The target is a carrier domain-containing protein from Actinomycetes: MNHDQAKAFVRQAVQRVVPDADFTGLDPGVSLRDTFELDSLDFLEFVEALAELSGTELTEDDYPVLDTWDGCAARLVAEASTSTQGRSG

The starting binder is a 92-residue minibinder: SREEERGEVKRALRDAFEPAMEGKPTEEAVLRFAEKVVRVLGRLLELPEERKEEIRRFFERRVLPLAGGRKRKLSEEEIDRLVDELVEILFR

Predicted complex (target, then binder):
Amino acid sequence: MNHDQAKAFVRQAVQRVVPDADFTGLDPGVSLRDTFELDSLDFLEFVEALAELSGTELTEDDYPVLDTWDGCAARLVAEASTSTQGRSG
Amino acid sequence: SREEERGEVKRALRDAFEPAMEGKPTEEAVLRFAEKVVRVLGRLLELPEERKEEIRRFFERRVLPLAGGRKRKLSEEEIDRLVDELVEILFR
């Protein structure tokens, strides 16, 4: 999974929670929760959707980095790299 | 894992439940919150319709009466108890 693919998954996950969410011209460094006014259950729905779309397992330990469009995408890329390649030691 | 999901769900519910019940919410607000719980967690946990109805009944019986007409604020212990009961239904 590359960064652009990851960003698309993030957008799709937000749109499952906020169907009218508009990402046109959105600064990828701004808070998604603030921008789209997600409460704690909305955020949980977002994380669930993101995990499902991307095939990534996400837990509460990930929440601090799941704040911006780029931050979410980076987390997905990091997990895909860990899951899909063997350990070189 | 199911164990990690349980902890995650409990914390999210606790964080959402406390402000939702603060300030004596209206019955409409309680019912709207109940439907959000059913929608979000019903999907996340792949709950059968029977379990979703059990959650709705939980809100009607245990939470809705606390919203109406009273001046009493819920204690942290009461909120914890409601959250624990709800988590038991969700992960039964």

The target site is mostly helical. Leu41 and Leu44 form a hydrophobic patch, with Ser40 and Tyr63 nearby and the acidic Asp39, Asp42, Glu45, Glu48 and Glu60 around it. The binder faces it with helices 1 and 2. All structures and outcomes here are computed predictions, not measurements, and real binding may differ. Each design is compared with the baseline, the best so far, which is initially the starting binder.

What does Val40Tyr do on binder helix 2? It is predicted to be neutral, so valine stays. Valine rests against target Glu45, while tyrosine also reaches target Leu41 and Leu44 and hydrogen-bonds to the target backbone. Binder Phe33 loses contact with target Leu41, which may offset those gains.

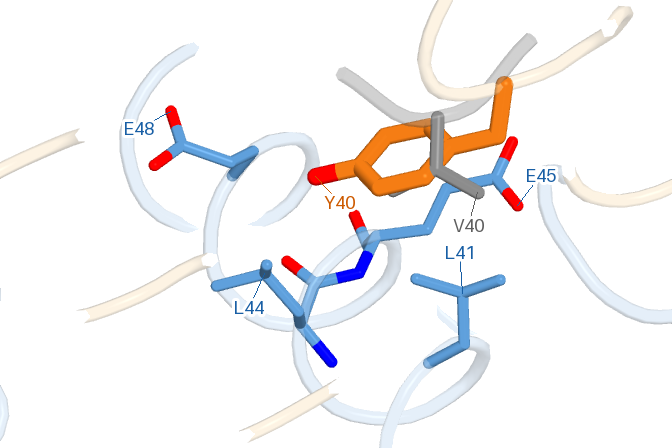
Val40Tyr, with the old side chain gray, the new one orange, and target Leu41, Leu44, Glu45 and Glu48 blue. Only one of the repeated predictions is pictured each time, with dashes for its possible hydrogen bonds; the text goes by what most predictions agree on, which may be fewer bonds.

How does Lys36Asn + Val40Arg fare? Predicted affinity is much lower. Binder Lys36, on helix 2, forms salt bridges with target Asp39 and Asp42, which neutral asparagine cannot do. The design has no reliable placement on the target, and either swap could be responsible.

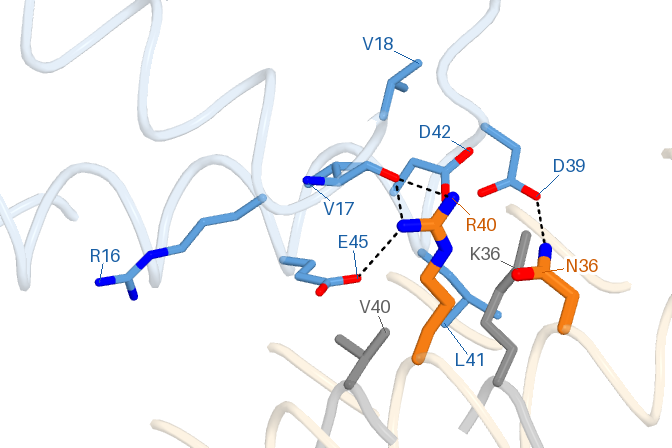
Lys36Asn + Val40Arg, with target residues including Asp39, Leu41, Asp42 and Glu45.

What about Lys36Tyr alone? It is predicted to destabilize the complex greatly, leaving the binding geometry uncertain. Tyrosine puts an uncharged ring where lysine meets two target aspartates, so losing those salt bridges is a likely cause.

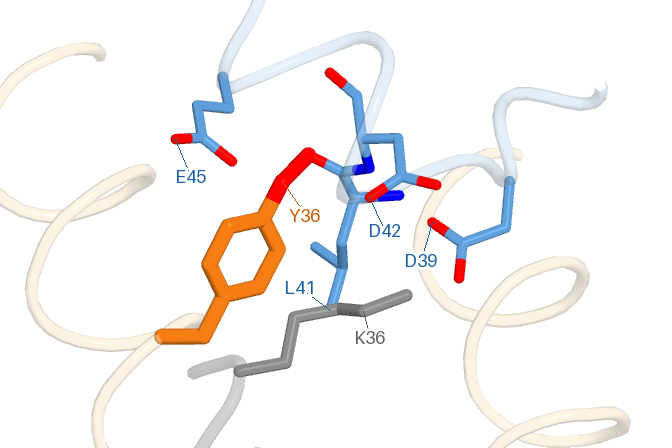
Lys36Tyr beside target Asp39, Leu41, Asp42 and Glu45.

What happens with Lys36Tyr + Arg43His? The pair is predicted to be strongly deleterious, again without a clear binding mode. In the baseline, binder Arg43 on helix 2 only grazes target Arg16. Lys36Tyr gives a large loss by itself, so this says little about histidine.

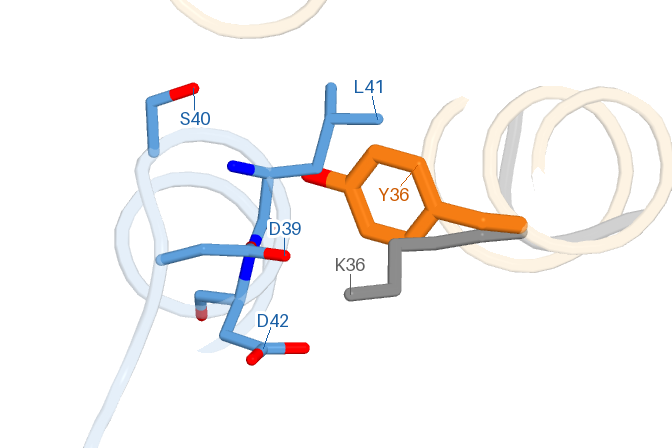
Lys36Tyr laid onto the baseline pose, near target Asp39, Ser40, Leu41 and Asp42.

On binder helix 1, what does Glu8Phe + Pro19Glu do? Predicted affinity is about the same, and neither swap is kept. Phenylalanine settles against target Leu44 and Tyr63, which glutamate hardly reaches. Binder Pro19 has no steady contact, whereas Glu19 brings negative charge near target Asp39. Packing and repulsion may cancel.

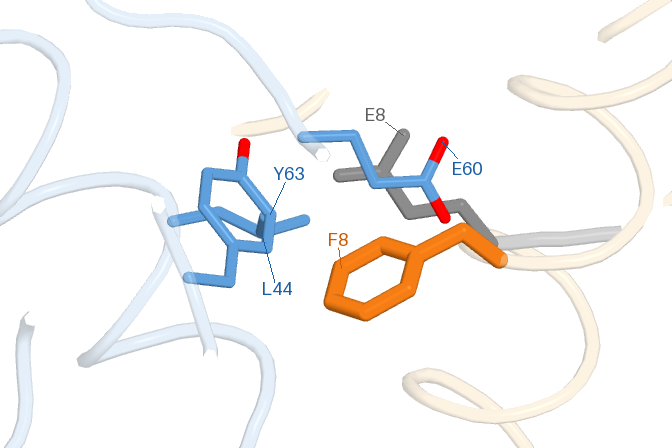
Glu8Phe with target Leu44, Glu60 and Tyr63, the old binder laid onto the new pose.

What follows from Lys36Gly? Predicted affinity falls steeply, and no dependable pose emerges. Glycine removes the side chain that pairs with target Asp39 and Asp42, and it may also loosen the binder helix.

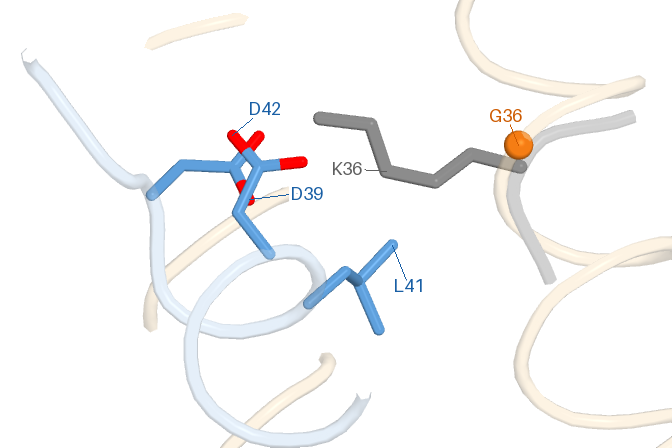
Lys36Gly opposite target Asp39, Leu41 and Asp42.

How does Leu41Lys + Arg43Gln on binder helix 2 compare? It is predicted to be strongly deleterious, and the binder's placement is unresolved. Binder Leu41 only brushes target Leu44, and binder Arg43 is similarly peripheral, so the contacts do not explain the loss. A charge replacing leucine might disturb the binder's own packing.

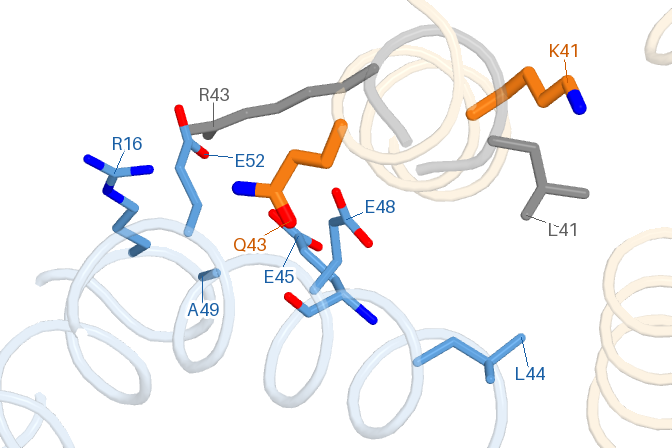
Leu41Lys + Arg43Gln, with target residues including Arg16, Leu44, Glu45 and Glu48.

What is the effect of Val40Pro? The swap is predicted to destabilize the complex severely. Valine's contact with target Glu45 gives way to an uncertain pose. Proline cannot donate a backbone hydrogen bond and probably distorts binder helix 2.

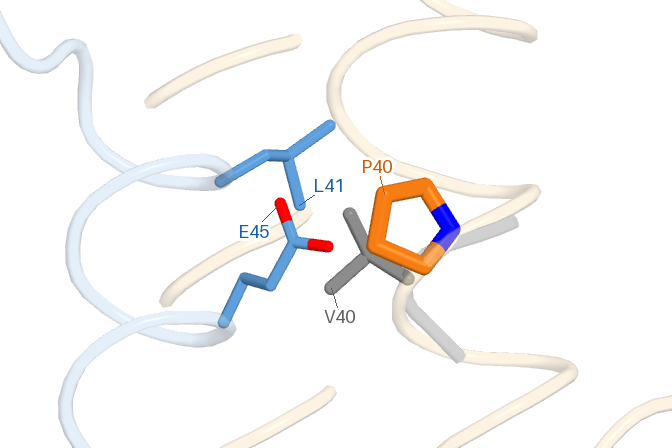
Val40Pro laid onto the baseline pose, beside target Leu41 and Glu45.

Where does Glu8Tyr + Lys36Glu land? Predicted affinity is lower, with no trustworthy pose. Glutamate at binder position 36 would face the aspartates that lysine attracts, so repulsion is plausible. The drop is smaller than in the other designs lacking Lys36, but any compensation by tyrosine is not isolated.

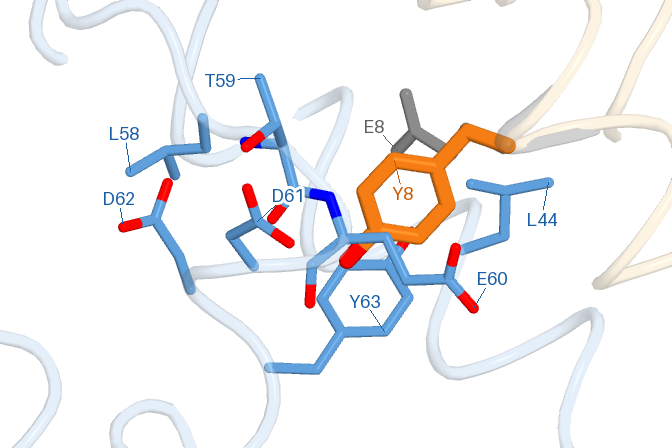
Glu8Tyr laid onto the baseline pose, with target residues including Leu44, Glu60 and Tyr63.

What does Ala12Val do on binder helix 1? It is predicted to be beneficial, and this design becomes the baseline. Alanine offers a backbone hydrogen bond to target Ser40, whereas valine nestles against target Ser40, Leu41 and Leu44, probably covering the hydrophobic patch better. Elsewhere, binder Asp15 gains a hydrogen bond to target Ser40, and binder Arg43 replaces binder Leu44 against target Glu48. Binder Arg11 loses its salt bridge to target Glu60.

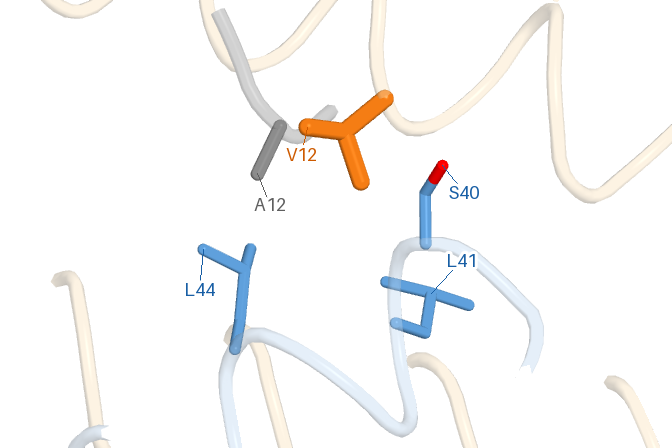
Ala12Val with target Ser40, Leu41 and Leu44.

With Val12 in place, how does Glu8Leu + Leu44Arg fare? Predicted affinity is much higher, and both swaps join the baseline. Binder Glu8 sits near the like-charged target Glu60, while leucine lies against that residue and target Tyr63 without repulsion. Binder Arg11 regains its salt bridge, although the new contacts of binder Asp15 and Arg43 disappear. On helix 2, binder Arg44 leans on target Leu44, which the old leucine only skims. Both swaps make the binder less negative, which plausibly suits an acidic site, but their contributions cannot be separated.

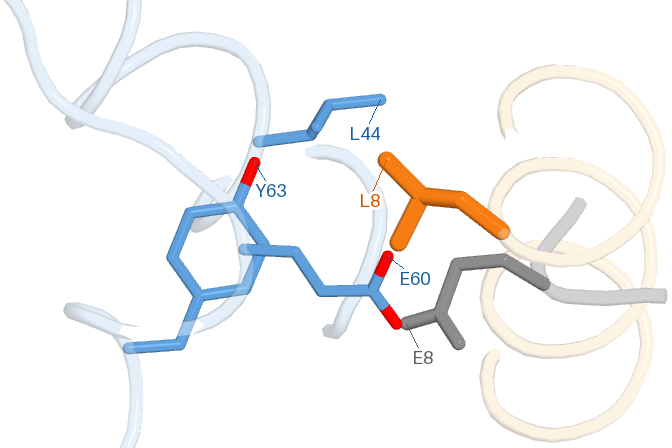
Glu8Leu among target Leu44, Glu60 and Tyr63.

What about Val40Lys? It is predicted to be deleterious, so valine remains. Lysine keeps valine's contacts with target Leu41 and Glu45 and adds salt bridges to target Asp42 and Glu45. These may not repay the cost of partly burying a charge beside the hydrophobic patch.

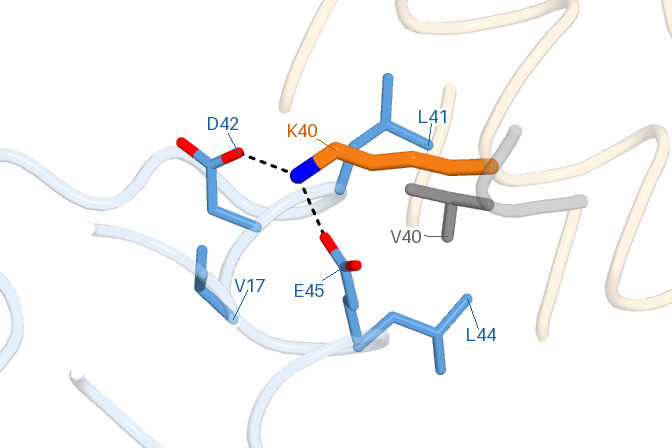
Val40Lys with target Val17, Leu41, Asp42, Leu44 and Glu45.

What does Glu22Gly change in a binder loop? Predicted affinity is essentially unchanged, and the baseline stands. Neither residue has a lasting contact with the target. Binder Leu13 picks up a contact with target Leu41, to no evident benefit.

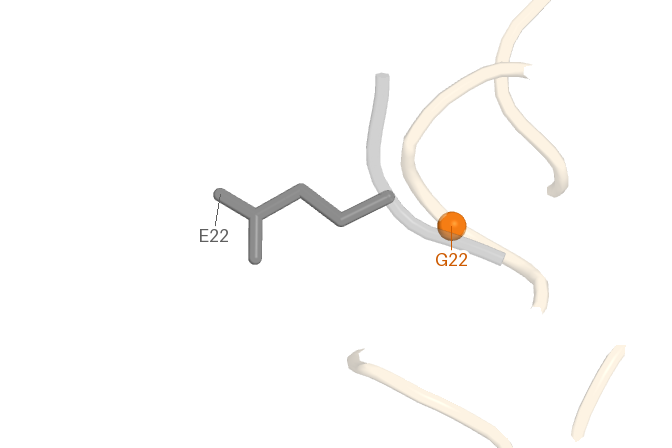
Glu22Gly, with no target residue close enough to be drawn.

How does Val12Asn + Arg44Phe compare? Together they are predicted to destabilize the complex greatly. Asparagine still touches target Ser40 but loses valine's contacts with both target leucines. Phenylalanine keeps arginine's contact with target Leu44 while giving up its charge. Lost hydrophobic cover, lost charge or both could explain the result.

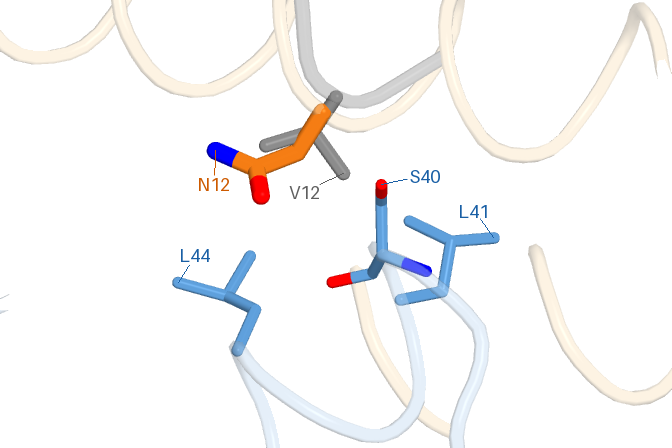
Val12Asn beside target Ser40, Leu41 and Leu44.

What happens with Arg39Asn on binder helix 2? Predicted affinity is lower, so arginine is retained. It forms a salt bridge with target Glu45, whereas the shorter, neutral asparagine finds no consistent partner. Reach and positive charge appear useful here.

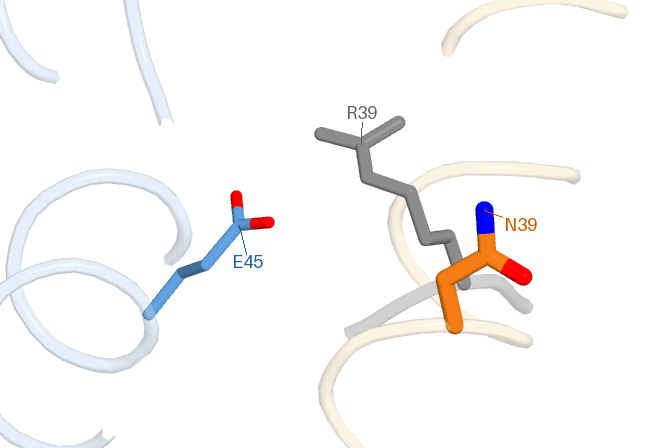
Arg39Asn and target Glu45.

What is the effect of Val40Phe? It is predicted to stabilize the complex and enters the baseline. The ring keeps valine's contacts with target Leu41 and Glu45 and extends to target Leu44 and Glu48. Binder Arg43 gains a salt bridge to target Glu48, while binder Ala16 leaves target Leu41. A broad nonpolar face seems to suit this spot. Tyrosine's neutral result could reflect its hydroxyl or the different baseline it enters.

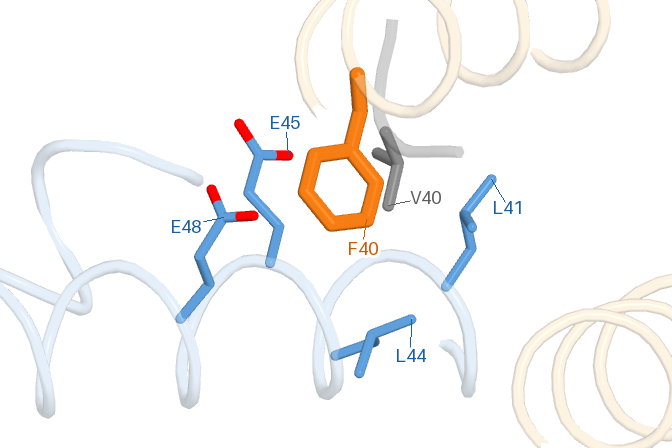
Val40Phe with target Leu41, Leu44, Glu45 and Glu48.

From there, what does Phe40Met do? Predicted affinity is much lower. Methionine touches target Leu44 and Glu45 but loses target Leu41 and Glu48, even as binder Leu13 and Ala16 move against target Leu41. Hydrophobicity alone seems insufficient, and the ring's shape probably matters.

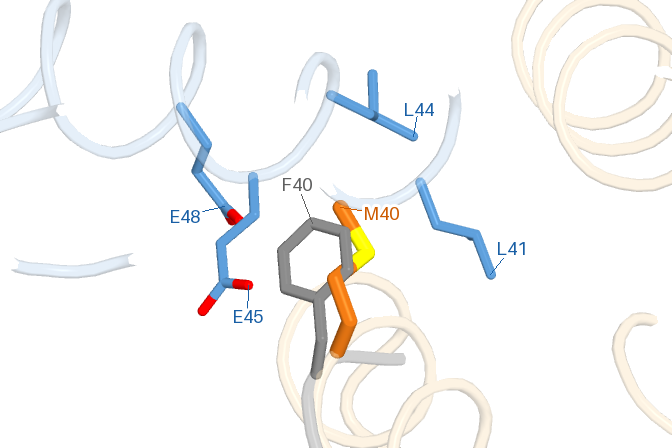
Phe40Met near target Leu41, Leu44, Glu45 and Glu48.

How does Phe40Arg fare? It is predicted to be strongly deleterious, so phenylalanine stays. Arginine forms salt bridges with target Asp42 and Glu45 but gives up the ring's contacts with target Leu44 and Glu48. Binder Arg39 and Arg43 also lose their salt bridges, suggesting that the added charge competes with its neighbours.

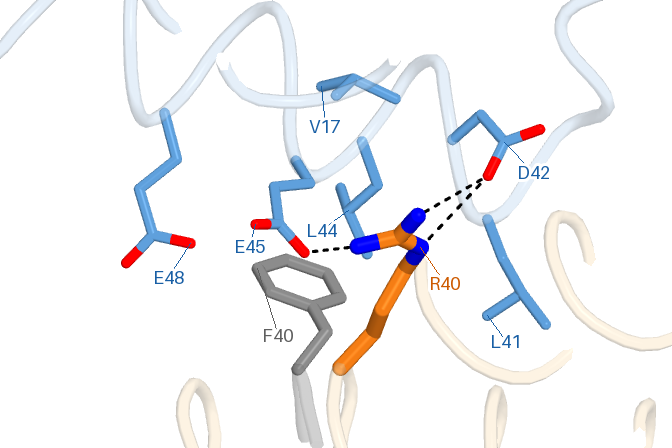
Phe40Arg with target residues including Leu41, Asp42, Leu44, Glu45 and Glu48.

The best design overall carries Glu8Leu + Ala12Val + Val40Phe + Leu44Arg, with a confidently modelled interface and much higher predicted affinity than the start: SREEERGLVKRVLRDAFEPAMEGKPTEEAVLRFAEKVVRFLGRRLELPEERKEEIRRFFERRVLPLAGGRKRKLSEEEIDRLVDELVEILFR

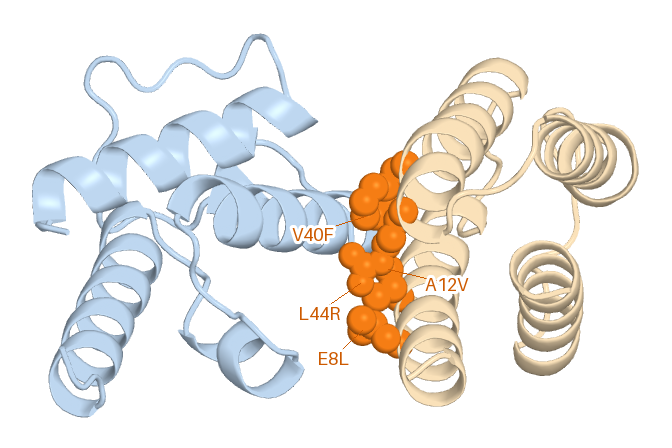
The final complex, with the target pale blue, the binder pale orange and the side chains that differ from the start as orange spheres.

The predictions favor a nonpolar centre bordered by positive charge. In the centre, binder Val12 and Phe40 cover target Leu41 and Leu44, and single swaps support both the small branched side chain and the aromatic ring. Binder Leu8 extends this surface against target Leu44 and Glu60, though its benefit is seen only together with binder Arg44.

Around the edge, long basic side chains meet the target's acids. Binder Lys36 pairs with target Asp39 and Asp42, and every design replacing it has lower predicted affinity. Binder Arg39 pairs with target Glu45, binder Arg11 with target Glu60, and binder Arg43 and Arg44 with target Glu48.

The predictions disfavor removing binder Lys36 or Arg39, and placing proline, methionine or a positive charge at binder position 40. Less certainly, because the evidence comes from paired swaps, they also disfavor a polar residue at binder position 12, a charge at binder position 41, and acidic side chains facing the target's own.